# Reshaping an antibody against sirohydrochlorin cobaltochelatase

The surface this antibody covers is formed by two helices and a neighbouring strand and loops, with charged side chains scattered among nonpolar ones. It belongs to sirohydrochlorin cobaltochelatase from unclassified Candidatus Omnitrophota. All structures and outcomes here are computed rather than measured, and may not reflect real binding.

The target, possibly one domain of the protein: MKRAVVLIGHGSHLTKADDAIGRVVYSLRKKEPDTVVEIAFLEIRSPNIPESIELVLSQGAEEVVLVPYFVQTGRHVVEDVPKIVSEAQAKHPGEKIRLAEYLGFDERIVSVVYDRIRKARER

The starting antibody Fv: VH: EVQLVESGGGLVQPGGSLRLSCAASGFKSKNGLMHWVRQAPGKGLEWVGWIITKSGTTDYADSVKGRFTISADTSKNTAYLQMNSLRAEDTAVYYCARQEFYITYWGQGTLVTVSS VL: DIQMTQSPSSLSASVGDRVTITCRASQDVFGQLAWYQQKPGKAPKLLIYSDDRLQSGVPSRFSGSGSGTDFTLTISSLQPEDFATYYCQQKLSRRFTFGQGTKVEIK

Numbering runs sequentially along each chain. Antibody residues are marked VH or VL; all others belong to the target. Each variant is built on, and compared with, the best design so far.

Variant 1. Is binding compromised by phenylalanine in place of VH Thr57, leucine in place of VH Tyr102 and isoleucine in place of VL Asp52? Prediction: Yes, severely. VH Thr57 hydrogen-bonds to Glu54, VH Tyr102 bonds to Arg29 and the Val37 backbone, and VL Asp52 grazes Lys30. The nonpolar replacements cannot make such bonds, but the variant has no reliable modelled placement, and no single substitution can be blamed.

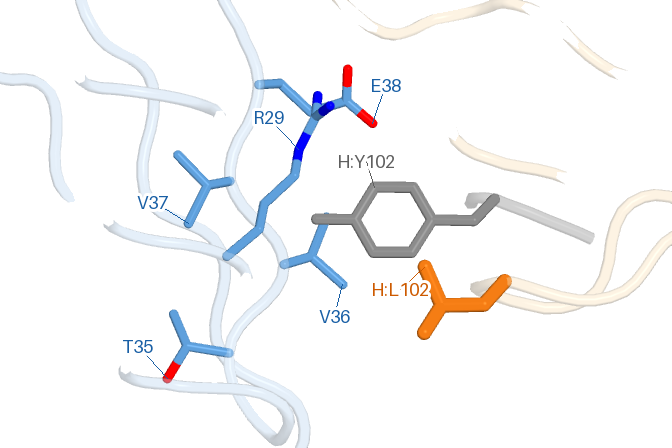
Leucine (orange) in place of VH Tyr102 (gray), overlaid on the earlier pose, with target residues including Arg29, Val36 and Val37 in blue. In every panel, a dashed line is a polar contact in that particular model; the text goes by what most predictions agree on, which may be fewer bonds.

Variant 2. Would the antibody bind better or worse with glutamine in place of VH Gly32? Prediction: Neither; it should be similar. This CDR-H1 position only brushes Ser58 with either residue, so the long polar side chain seems to find no partner. The starting design stays.

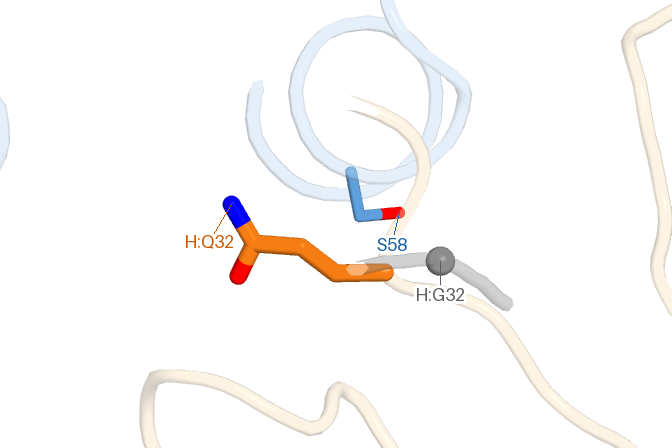
Glutamine in place of VH Gly32, with target Ser58.

Variant 3. What is methionine in place of VH Leu33 likely to do to binding? Prediction: Likely diminish it greatly. The CDR-H1 leucine rests against Leu55 and Gln59, while the methionine variant cannot be placed with confidence. Both side chains are nonpolar, which suggests that leucine's branched shape matters.

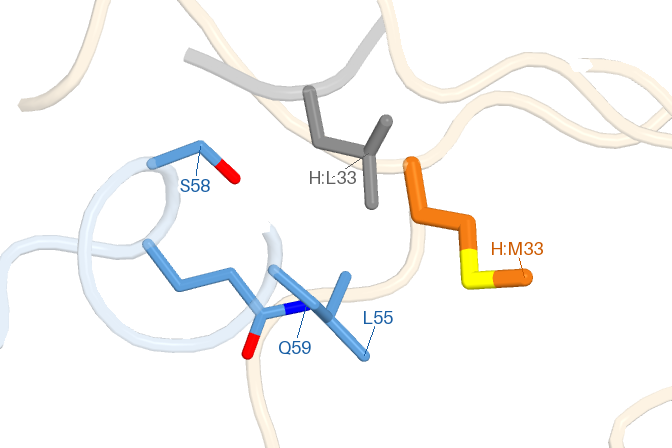
Methionine in place of VH Leu33, with target Leu55, Ser58 and Gln59.

Variant 4. Does glutamine in place of VL Leu92 compromise binding? Prediction: It doesn't; it strengthens it. In CDR-L3, leucine's packing against Pro47 gives way to a hydrogen bond with Arg29. Glutamine's amide is a good acceptor for arginine, and that gain appears to outweigh the loss of a bond between the VH Phe101 backbone and Gln59. The substitution is kept.

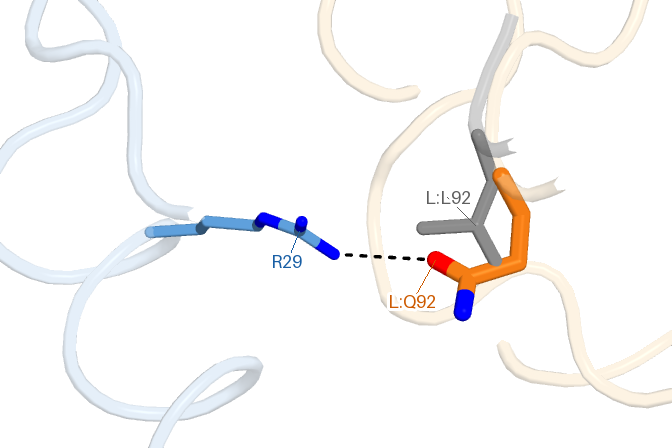
Glutamine in place of VL Leu92, with target Arg29 and the earlier binder overlaid on the new pose.

Variant 5. Would binding be better or worse with alanine in place of VH Gly32? Prediction: Better. Alanine, like glycine, only skims Ser58, so the contacts do not explain the gain. Perhaps a methyl group steadies CDR-H1, whereas glutamine's extra bulk cancels that benefit. Alanine is carried forward.

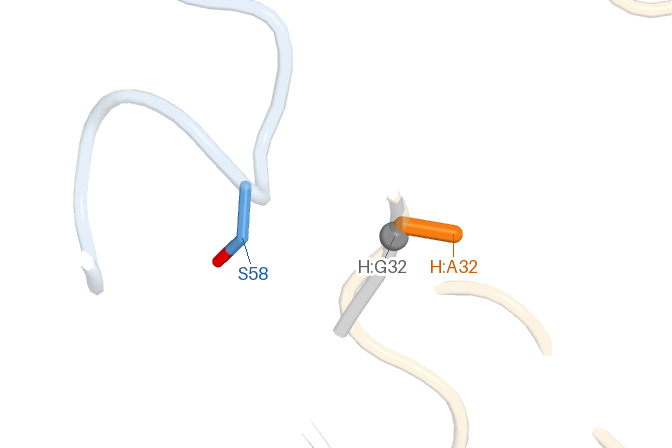
Alanine in place of VH Gly32, with target Ser58.

Variant 6. What is the likely effect of glycine in place of VH Asn31? Prediction: Much weaker binding. Asparagine lies against Ser58, which glycine hardly reaches. The antibody shifts, VH Leu33 and VH Ile52 stop packing against Ser58, and the backbone hydrogen bond between VH Leu33 and Ser58 disappears. The asparagine may help seat CDR-H1 on this helix.

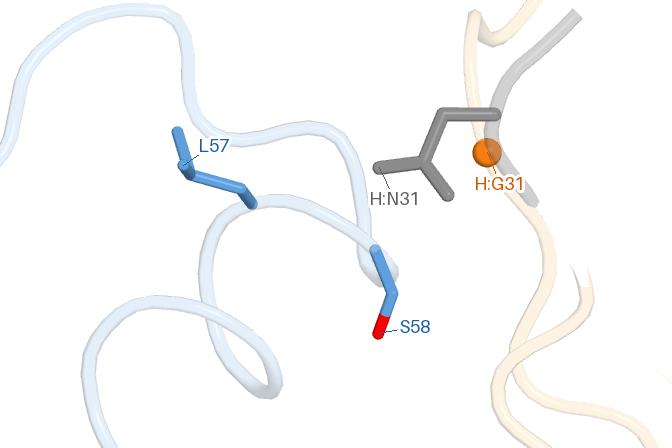
Glycine in place of VH Asn31, with target Leu57 and Ser58.

Variant 7. Does lysine in place of VH Ser55 compromise binding? Prediction: Yes, binding is weakened. The CDR-H2 serine hydrogen-bonds to Glu54. Lysine merely leans on that glutamate and brings its positive charge close to the target's Lys91, so lost bonding and repulsion probably both contribute. VH Phe101 also leaves the Pro33 to Thr35 loop, and new packing at Leu55 and Lys2 does not appear to compensate.

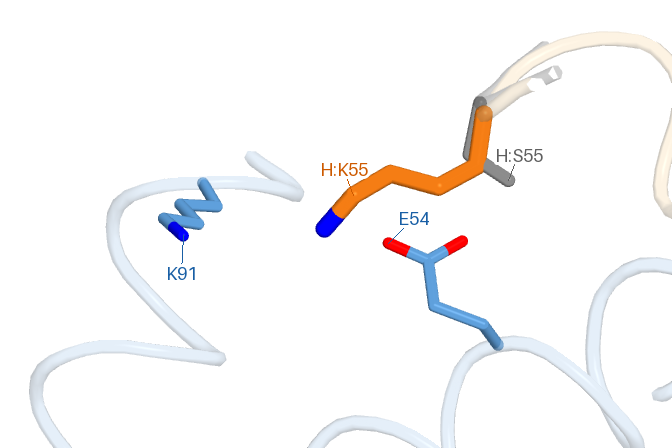
Lysine in place of VH Ser55, with target Glu54 and Lys91.

Variant 8. Would the antibody bind better or worse with valine in place of VH Leu33? Prediction: Far worse, apparently. Valine still meets Gln59 but loses leucine's packing and backbone bond with Ser58. The pose moves: VH Asn31 and VH Ile52 come off Ser58, and VH Gln99 loses its bond to Gln59, although VH Phe101 gains contacts with Lys2 and Gln59. As with methionine, nonpolar character alone seems insufficient.

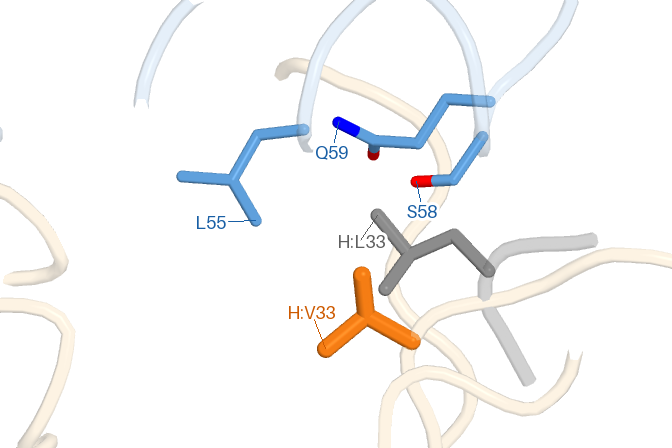
Valine in place of VH Leu33, with target Leu55, Ser58 and Gln59.

Variant 9. What is isoleucine in place of VH Phe101 likely to do to binding? Prediction: Likely nothing. In the best design so far, this CDR-H3 ring lies along Pro33, Asp34, Thr35 and Val36; isoleucine reaches only Asp34. VL Ser50 loses its bond to the Pro33 backbone, while VL Arg94 gains a salt bridge with Glu38, which may balance the losses. Phenylalanine stays.

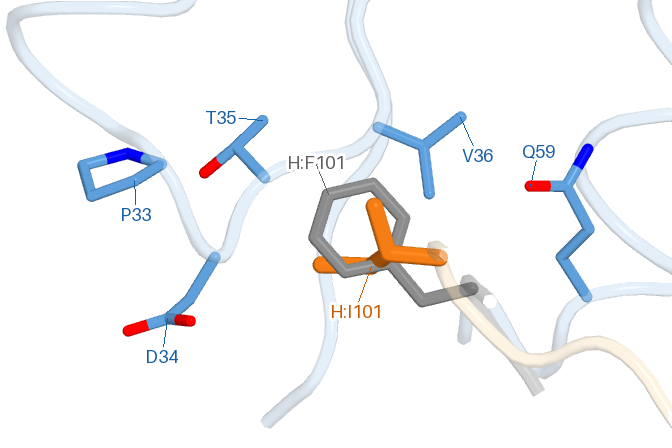
Isoleucine in place of VH Phe101, with target Pro33 to Val36 and Gln59.

Variant 10. Does lysine in place of VL Arg53 compromise binding? Prediction: No, binding is intact. Either residue at this CDR-L2 position rests against Pro33, and one long, positive side chain seems to serve about as well as the other. Arginine is retained.

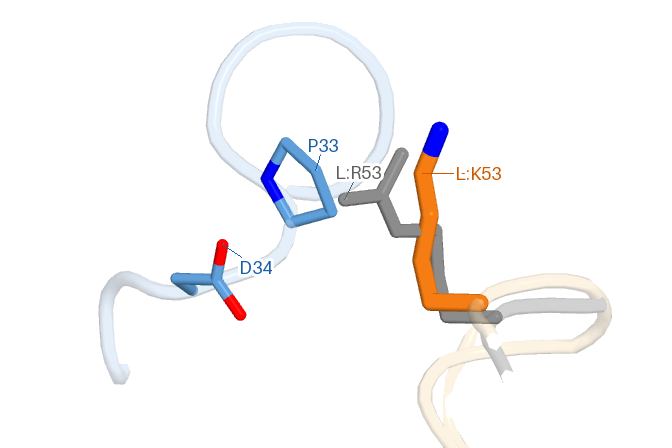
Lysine in place of VL Arg53, with target Pro33 and Asp34.

Variant 11. Would binding be better or worse with tyrosine in place of VH Phe101, proline in place of VL Phe30 and phenylalanine in place of VL Asp51? Prediction: Far worse. No dependable pose emerges. Beforehand, VH Phe101 covers Pro33 to Val36, VL Phe30 in CDR-L1 sits on Gly22 with its backbone bonded to Arg29, and VL Asp51 pairs with Lys30. Proline could distort CDR-L1 and phenylalanine cannot form a salt bridge, but the effects cannot be separated.

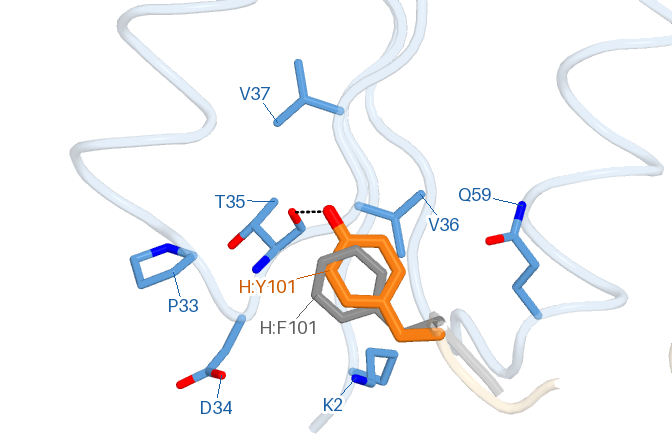
Tyrosine in place of VH Phe101, with target Lys2, Pro33 to Val37 and Gln59.

Variant 12. What are threonine in place of VH Ser55, isoleucine in place of VL Phe30 and serine in place of VL Tyr49 likely to do to binding? Prediction: Likely diminish it sharply. Threonine touches Glu54 without serine's hydrogen bond. Isoleucine trades Gly22 for Tyr26, keeping the backbone bond to Arg29. Shortening the framework tyrosine removes its bond to Asp34, and VH Phe101 moves from that loop to Gln59. The lost side-chain bonds are plausible causes, though neither is isolated here.

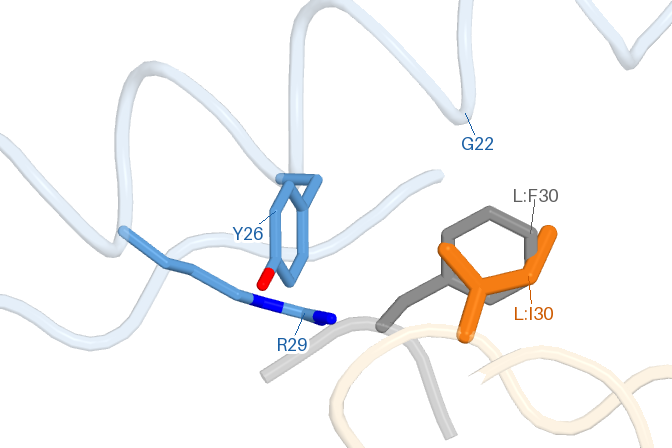
Isoleucine in place of VL Phe30, with target Gly22, Tyr26 and Arg29.

Variant 13. Does tryptophan in place of VL Asp51 compromise binding? Prediction: Yes, it does. Tryptophan lies against Tyr26 and Lys30, but the aspartate's salt bridge to Lys30 is gone. Neighbouring VL Asp52 loses its bridge too, and VH Phe101 slips off Pro33. In this part of CDR-L2, charge pairing seems worth more than aromatic surface.

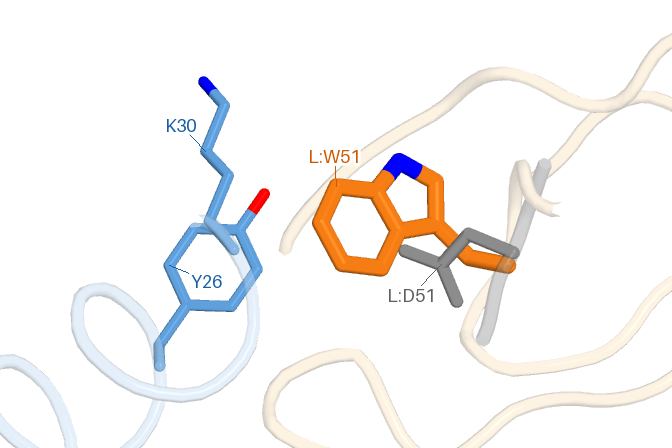
Tryptophan in place of VL Asp51, with target Tyr26 and Lys30.

Variant 14. Would the antibody bind better or worse with leucine in place of VL Arg94? Prediction: Neither; it should be about the same. The CDR-L3 arginine only grazes Ser46, Pro47 and Glu51 at this stage. Leucine finds a nonpolar partner in Leu55, perhaps offset by the loss of the bond from VL Ser50 to the Pro33 backbone. Arginine stays.

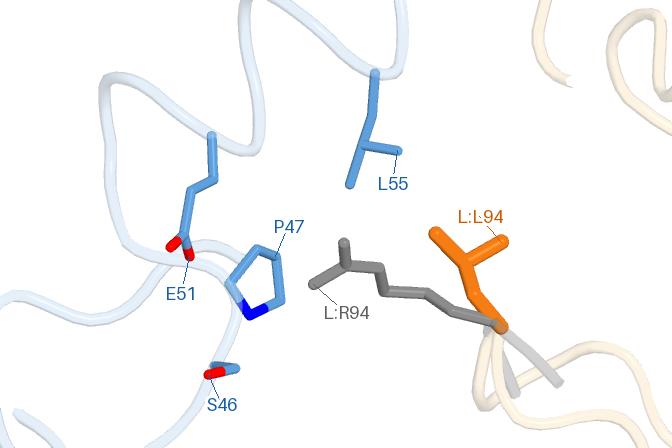
Leucine in place of VL Arg94, with target Ser46, Pro47, Glu51 and Leu55.

Variant 15. What are glutamine in place of VH Glu100, asparagine in place of VH Phe101 and tyrosine in place of VL Phe30 likely to do to binding? Prediction: Likely enhance it. Glutamine gives up a salt bridge with Lys2. Asparagine retains only Val36 from the ring's packing, but hydrogen-bonds to the Pro33 backbone and, through its own backbone, to Gln59. Tyrosine keeps the Gly22 and Arg29 contacts and adds Tyr26. Elsewhere, VH Leu33 gains packing with Leu55 and VL Tyr49 with Pro33, while VL Ser50 loses its Pro33 bond and VL Lys91 its salt bridge with Glu38. The new bonds and packing may outweigh the losses, but credit belongs to the set, and all three substitutions are kept.

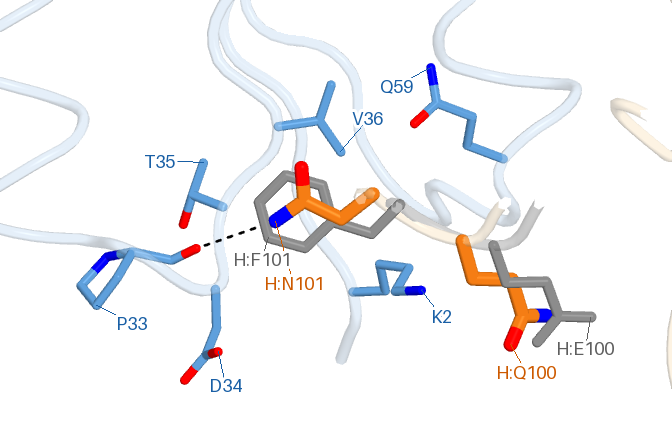
Asparagine in place of VH Phe101 and glutamine in place of VH Glu100, with target Lys2, Pro33 to Val36 and Gln59.

The best design overall is variant 15, which carries VH Ala32, VH Gln100, VH Asn101, VL Tyr30 and VL Gln92. It is predicted to bind far better than the start, with a confidently modelled interface.

Its sequence: VH: EVQLVESGGGLVQPGGSLRLSCAASGFKSKNALMHWVRQAPGKGLEWVGWIITKSGTTDYADSVKGRFTISADTSKNTAYLQMNSLRAEDTAVYYCARQQNYITYWGQGTLVTVSS VL: DIQMTQSPSSLSASVGDRVTITCRASQDVYGQLAWYQQKPGKAPKLLIYSDDRLQSGVPSRFSGSGSGTDFTLTISSLQPEDFATYYCQQKQSRRFTFGQGTKVEIK

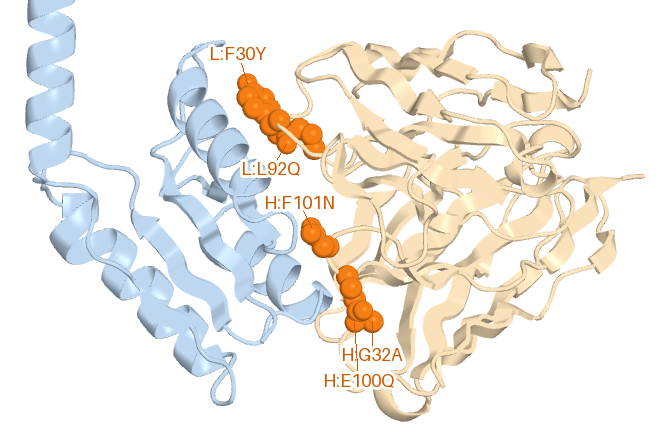
The final complex, with the target in pale blue, the antibody in pale orange and side chains that differ from the start as orange spheres.

So what does this target want from a binder? Along the helix from Glu54 to Gln59, the predictions favor a precise fit: VH Asn31 and VH Ile52 against Ser58, a small alanine at VH 32, and leucine at VH 33, its backbone bonded to Ser58. Neutral polar side chains complete the grip, with VH Ser55 bonding to Glu54 and VH Gln99 to Gln59.

On the other helix, they favor a hydrogen-bond acceptor at VL 92 for Arg29 and acidic residues at VL 51 and VL 52 for Lys30. VL Tyr49 holds the adjoining loop at Pro33 and Asp34. VL Tyr30, VH Gln100 and VH Asn101 are supported only as a group, while VL 53 accepts lysine and VL 94 accepts leucine.

The predictions argue against reshaping VH Leu33, trimming VH Asn31 to glycine, bringing positive charge near the target's Lys91, or trading the Lys30 salt bridges for aromatic bulk.